The surface this binder covers on its target, a RimJ/RimL family protein N-acetyltransferase from Bacillota, runs from a helix rich in basic residues, across strands bearing acidic and nonpolar side chains, to a loop of mixed charge. All structures and binding effects described here come from computation, and none is a laboratory measurement.

Target sequence: MIETERLLLRRIEKNDWKAIQKIWKDEAKSPYAQYDNIKELDDISVSKRIERWGQEANRDEHIFFAVCLNRDIIGYISANRCDNAYEIGYCFHSDYHGKGYAKESMLSVISYLQNIGVSRLIAGTAIKNIPSIKLLNSLGFVQVGSEQVSFYKDAYGNDIYFDGGIFELVFR

Starting binder, an 84-residue minibinder: MSSALDRAARETASRLSPEDRKRVLEIVKEFARRAKKVANGTPRQKRRVYMMYADPAGDLLFGIDNEGLKEMKKLEPEYLEAVR

This is the structural model for those sequences.
Amino acid sequence: MIETERLLLRRIEKNDWKAIQKIWKDEAKSPYAQYDNIKELDDISVSKRIERWGQEANRDEHIFFAVCLNRDIIGYISANRCDNAYEIGYCFHSDYHGKGYAKESMLSVISYLQNIGVSRLIAGTAIKNIPSIKLLNSLGFVQVGSEQVSFYKDAYGNDIYFDGGIFELVFR
Amino acid sequence: MSSALDRAARETASRLSPEDRKRVLEIVKEFARRAKKVANGTPRQKRRVYMMYADPAGDLLFGIDNEGLKEMKKLEPEYLEAVR
């Protein structure tokens, strides 16, 4: 459990599934939805996925933090172990964008992961996702590469590609 | 697709409803298709394809055979190499 100026971060539990579903449904309406992985949003699928996330709560291989403002989950941050690094993901409900909550919470997670002893963090975001790039830059990540990424198909069944930036934060 | 991944998918699918079995088979087909496209790609690209499809398959299998999913995760590097 991590406290910040305004936020509480805790490991996601199985009973958080409705709050995470709300965040994913909000993201699906975003102009950036095409840049994130496909998710099944029905109650059963989300409930099972979040129960699986809850089973990782006592391990550091896959870390899922609920970001709480008072009692409301406003977003989540994921950290998945990859060699001597973590790959970071995040998603915040649009009602809470532009208020510094993502940066505030991410700074605390970065410190937490550094204390585990990994040498660096990795994050991917679409080059066209300007808010996400601004967030990563403000946290000290730098772009170290790019790649073609596809999550969705068009109406003809062809894979839709976008330019995914690869970002890295190296610990001293 | 590697024979270990294919065996795990078939064994688990036999315990599912017809609707869920169809979904699992479509997930495996799409995974195999995308895995071929990244067969000569970076480990990062291969892991992304794996995670795109292994998680949805795990959701369907979670209450039935979570051990099959764990074996699939052990095969990740071998599977991606075999799908080249």

Each variant is compared with the parent, the best design up to that point.

What does L69Y do in the binder's fourth helix?

Prediction: L69Y ranks better and is carried forward. Leu69 rests against the target's Arg52, whereas Tyr69 only grazes it. Elsewhere, the binder's Arg84 gains a salt bridge to the target's Asp83. That may help, but the contacts at position 69 do not explain the gain.

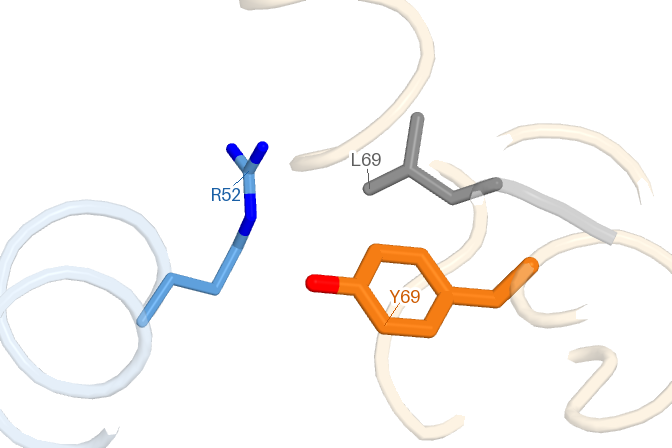
L69Y beside the target's Arg52, with the old side chain gray, the new one orange and target residues blue. Dashes in these pictures mark polar contacts in a single prediction; the text counts only contacts that most of the models share.

How does F62V fare in the loop after the binder's third helix?

Prediction: F62V ranks worse. Phe62 lies across Glu51, Arg52 and Gln55 of the target's helix, while valine reaches only Arg52, and the binder's Arg84 loses its salt bridge. The smaller side chain probably covers too little of the helix.

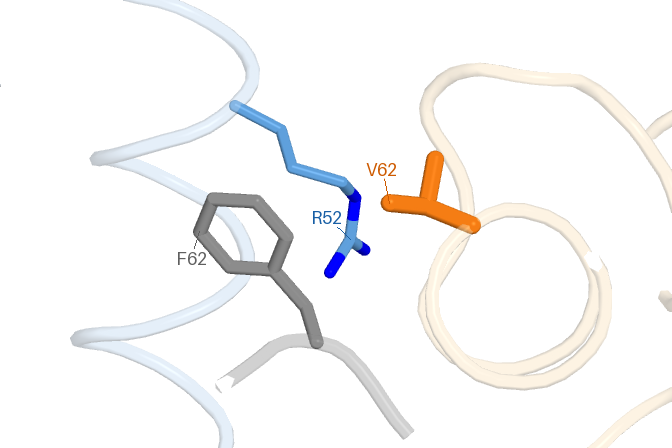
F62V near the target's Arg52, with the old binder laid onto the new pose.

What happens with D55W/G58N in the third helix?

Prediction: D55W/G58N is computed to be unfavorable. Asp55 touches the target's Arg49 and hydrogen-bonds through its backbone to Arg52. Tryptophan instead leans on the target's Arg52 and His62, and Asn58 loses the glycine's faint contact with Arg52. Binder residues Arg44, Asp59 and Phe62 also lose packing. Added bulk may unsettle the fit, though either edit could be responsible.

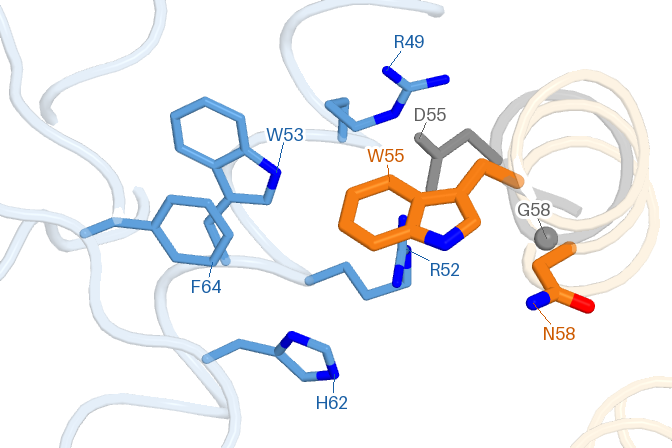
D55W/G58N with the target's Arg49, Arg52, Trp53, His62 and Phe64.

And Q45I/D55S, in the same helix?

Prediction: Q45I/D55S ranks far worse. In the parent, Gln45 brushes the target's Glu147 and Gln148, and Asp55 meets its Arg49 and Arg52. The variant cannot be placed reliably, so its contacts are unknown. Removing an acid from beside two arginines is a plausible cost, but the edits cannot be separated.

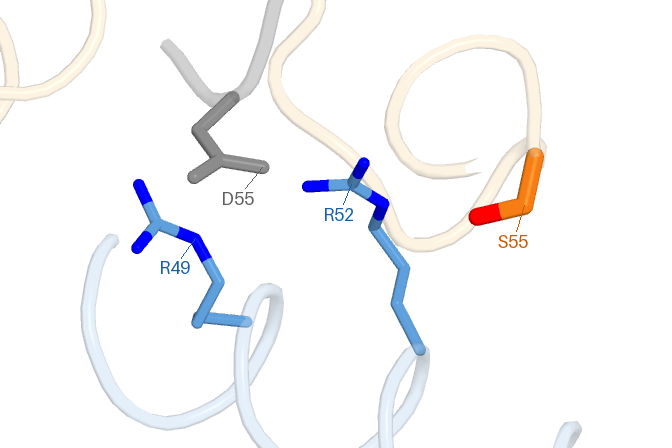
D55S near the target's Arg49 and Arg52, with the variant laid onto the parent's pose.

What comes of F62H in the binder's loop?

Prediction: This variant ranks worse. Histidine stays against the target's Arg52 and hydrogen-bonds to Gln55, but gives up phenylalanine's packing with Glu51 and Gln55. Taken with the valine result, this suggests that broad nonpolar coverage is worth more here than a hydrogen bond.

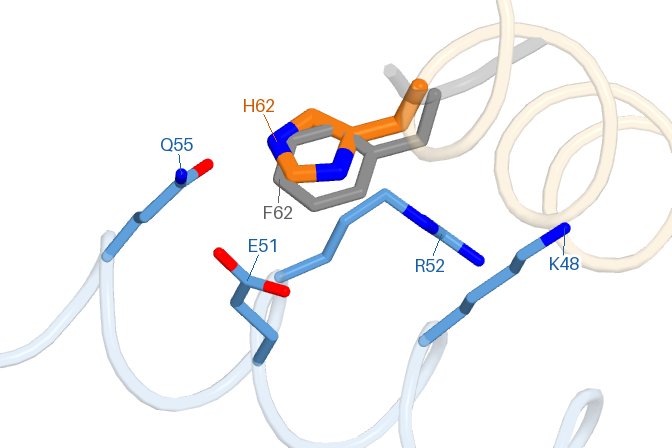
F62H among the target's Lys48, Glu51, Arg52 and Gln55.

How does D59E, in the third helix, compare?

Prediction: D59E is computed to be unfavorable. Asp59 forms salt bridges with the target's Arg49 and Arg52, while glutamate keeps only Arg49. The binder's Asp55 also loses its packing there, and its Arg84 loses its salt bridge. The charge is unchanged, so the shorter side chain probably places it better between the arginines.

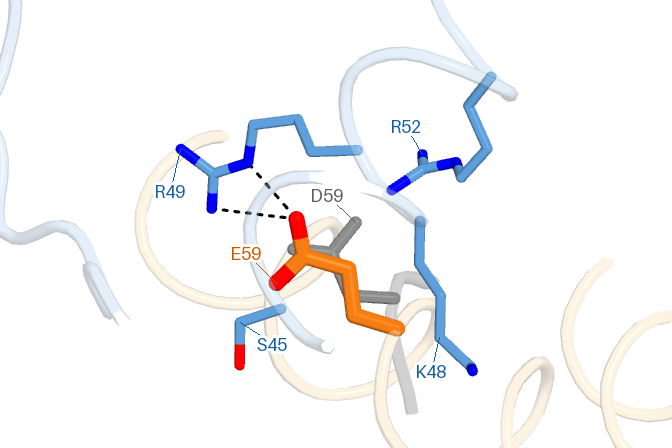
D59E with the target's Ser45, Lys48, Arg49 and Arg52.

What is the effect of R34S in the second helix?

Prediction: R34S ranks far worse. Arg34 lies against the target's Ser150, hydrogen-bonds to its side chain and backbone, and pairs with Asp159. Serine makes no lasting contact. Neighboring salt bridges go too, from binder Glu30 to target Lys153 and from binder Arg33 to target Asp159. Arginine's reach and hydrogen-bond donors appear to hold this whole patch together.

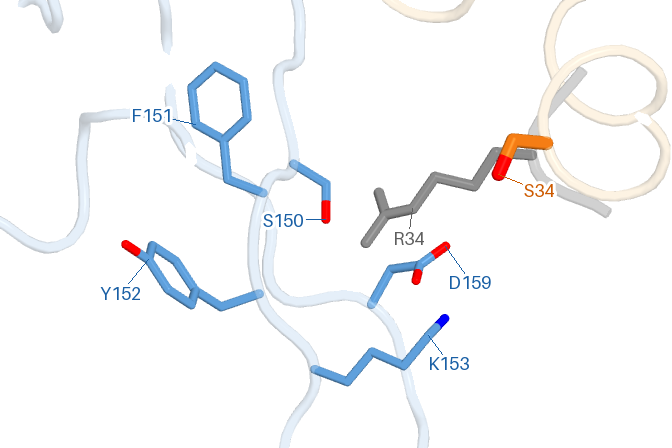
R34S beside the target's Ser150, Phe151, Tyr152, Lys153 and Asp159.

Where does K37D/Y69N, spanning the second and fourth helices, rank?

Prediction: K37D/Y69N ranks far worse, and no dependable binding arrangement emerges. The parent's Lys37 pairs with the target's Asp159, so an aspartate there would be expected to repel it. Tyr69, which skims the target's Arg52, is replaced as well, leaving the blame uncertain.

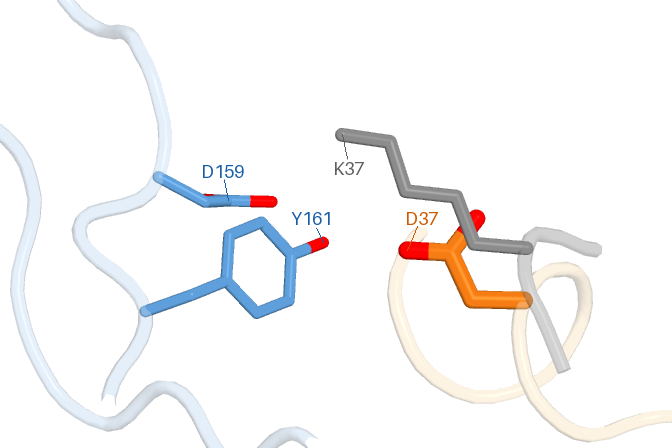
K37D near the target's Asp159 and Tyr161.

What about A8E in the first helix?

Prediction: A8E is computed to be unfavorable. Neither alanine nor glutamate keeps in touch with the target, so the contacts offer no explanation.

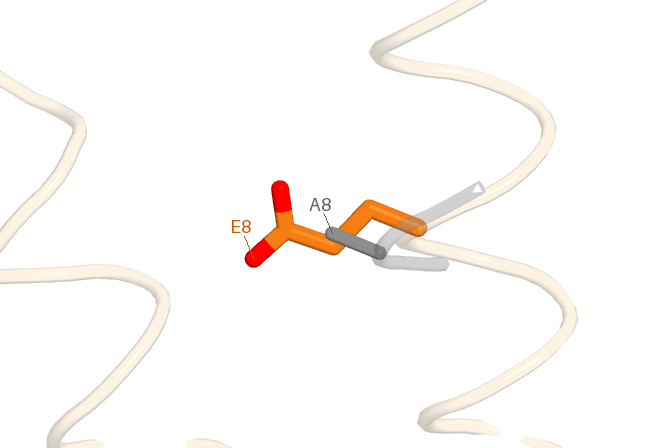
A8E, with no target residue close enough to be drawn.

What follows from V24F/M51N, in the second and third helices?

Prediction: V24F/M51N ranks far better and becomes the parent. Neither position holds a contact with the target before or after. The binder's Phe62, however, now rests against the target's Lys48 and hydrogen-bonds to it through the backbone. The edits may change how the binder's helices settle, but that is an inference, and neither can be credited alone.

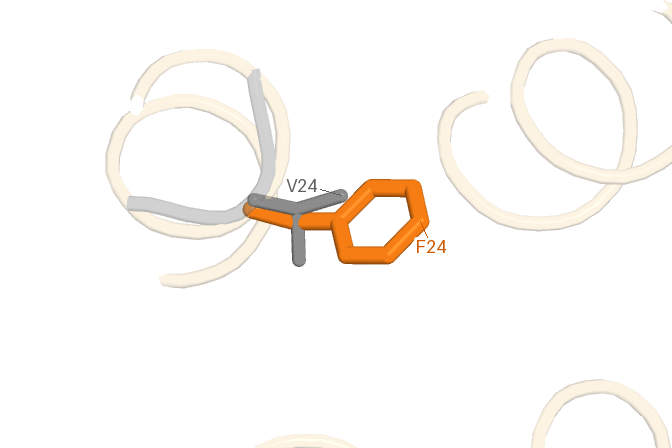
V24F, with no target residue near enough to appear.

How does Y69E do in the fourth helix?

Prediction: Y69E ranks worse. In the current parent, Tyr69 both lies against the target's Arg52 and hydrogen-bonds to it. Glutamate substitutes a salt bridge, but the binder's Asp55 loses its bridge to target Arg49, and the backbones of binder Asp59 and Leu60 let go of target Lys48. The new charge pair seemingly cannot make up for the ring and these neighboring bonds.

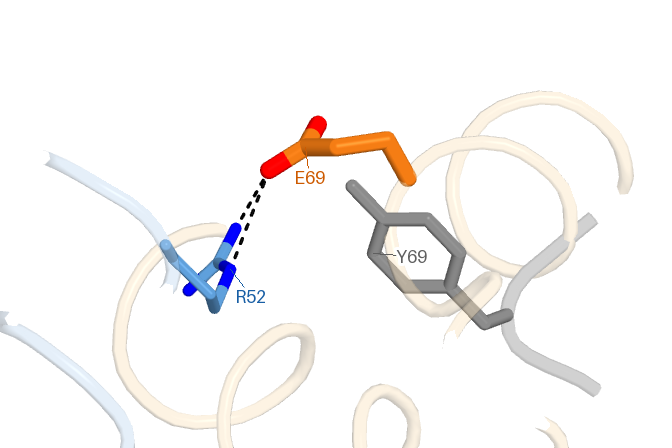
Y69E beside the target's Arg52, with the old binder laid onto the new pose.

What does R44T do in the third helix?

Prediction: R44T is computed to be unfavorable. Arg44 forms salt bridges with the target's Glu87 and Glu147 and lies along Glu147 and Ile166. Threonine retains only the packing with Glu147. New hydrogen bonds, from binder Thr42 to target Glu147 and binder Glu76 to target His62, apparently fail to replace a long, positive side chain.

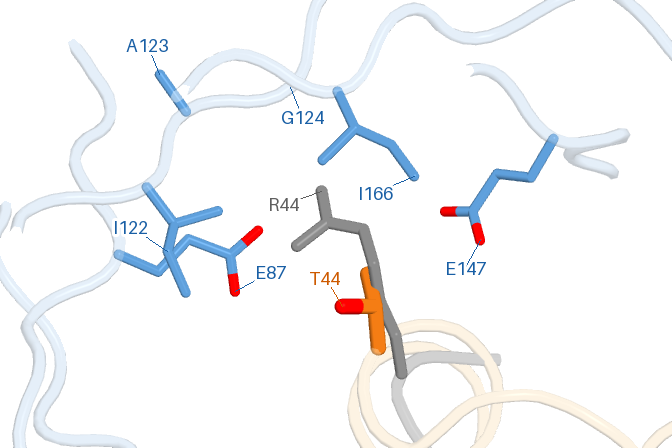
R44T with the target's Glu87, Ile122, Glu147 and Ile166.

How does E30K/R44K, in the second and third helices, fare?

Prediction: E30K/R44K ranks far worse, with a placement too uncertain to read contacts from. Glu30 sits near the target's Asp159 but pairs with its Lys153, which a lysine would be expected to repel. Lys44 keeps the charge yet may span the target's Glu87 and Glu147 less well than arginine. Either could contribute.

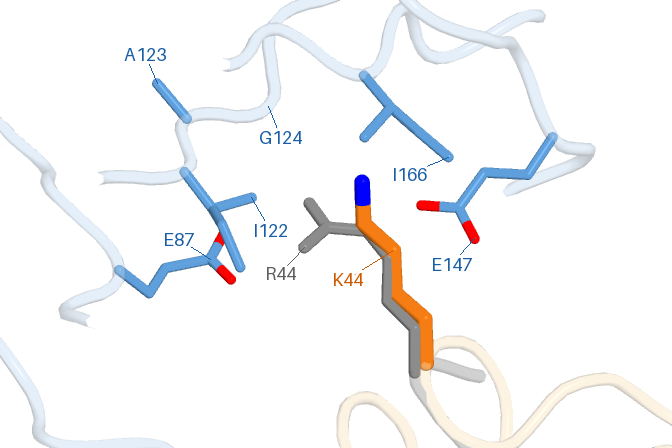
R44K near the target's Glu87, Glu147 and Ile166, with the variant laid onto the parent's pose.

What is the result of D55N/I64D, in the third helix and the following loop?

Prediction: The pair ranks worse. Asn55 preserves the packing with target Arg49 and the backbone bond to target Arg52, but loses aspartate's salt bridge to Arg49. Asp64 drops isoleucine's light touch on target Lys48, and the binder's Leu60 and Tyr69 lose hydrogen bonds. The missing charge at 55 is a plausible cause, though it is not tested alone.

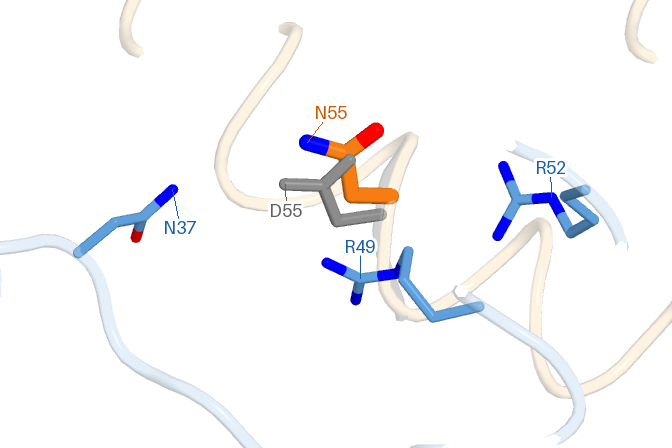
D55N with the target's Asn37, Arg49 and Arg52.

What happens with R33M/R44M, in the second and third helices?

Prediction: R33M/R44M ranks far worse. Met33 makes no persistent contact, ending both arginine's proximity to the target's Lys153 and its salt bridge to Asp159. Met44 nestles against the target's Ile122 and Ile166 but cannot pair with Glu87 or Glu147. The binder's Arg34 and Leu60 also lose hydrogen bonds. Nonpolar packing seems a poor exchange for these charges, although each edit's share is unknown.

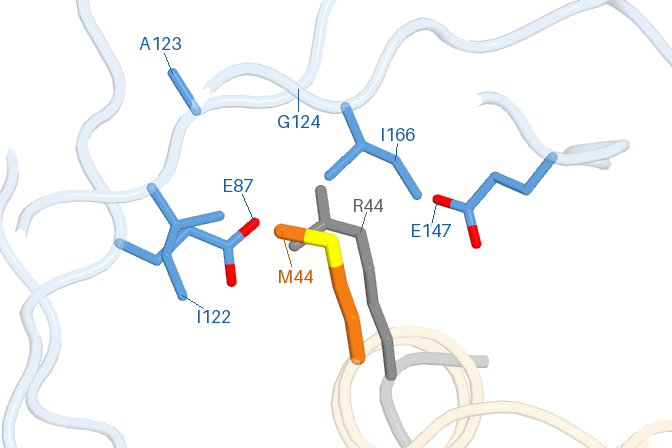
R44M among the target's Glu87, Ile122, Glu147 and Ile166.

Which design is best overall?

Prediction: The design carrying V24F/M51N/L69Y ranks far better than the start, and its interface is modelled with confidence.

Final sequence: MSSALDRAARETASRLSPEDRKRFLEIVKEFARRAKKVANGTPRQKRRVYNMYADPAGDLLFGIDNEGYKEMKKLEPEYLEAVR

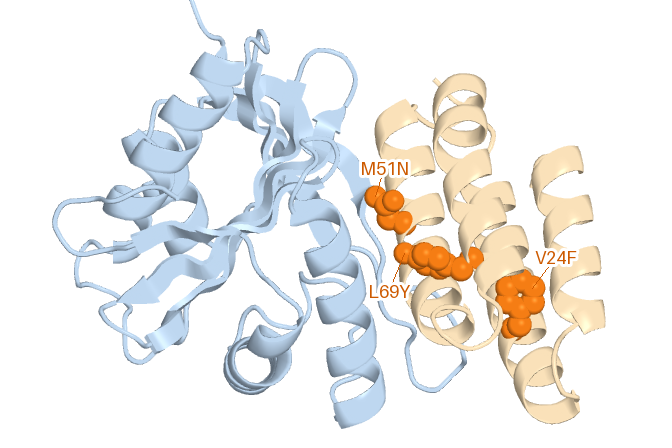
The final complex, with the target pale blue, the binder pale orange and side chains that differ from the start as orange spheres.

What does this target want from a binder?

The predictions favor matched charges in three patches. At the target's loop, binder Arg34 bonds to Ser150, the Phe151 backbone and Asp159, supported by binder Arg33 and Lys37, while binder Glu30 answers target Lys153. On the strands, binder Arg44 spans target Glu87 and Glu147. Binder Arg48 also pairs with Glu147 and, with binder Met52, covers target Phe151, though neither position is varied.

Against the target's basic helix, the predictions favor a short acid at binder position 59, probably another at 55, phenylalanine at 62 and tyrosine at 69. They argue against shortening Arg34 or Arg44, lengthening Asp59, shrinking Phe62 or trading Tyr69 for an acid. Charge reversals at 30 and 37 also look risky, on evidence from paired edits only. Phe24 and Asn51 are best kept together, since their joint computed benefit comes without direct contact with the target.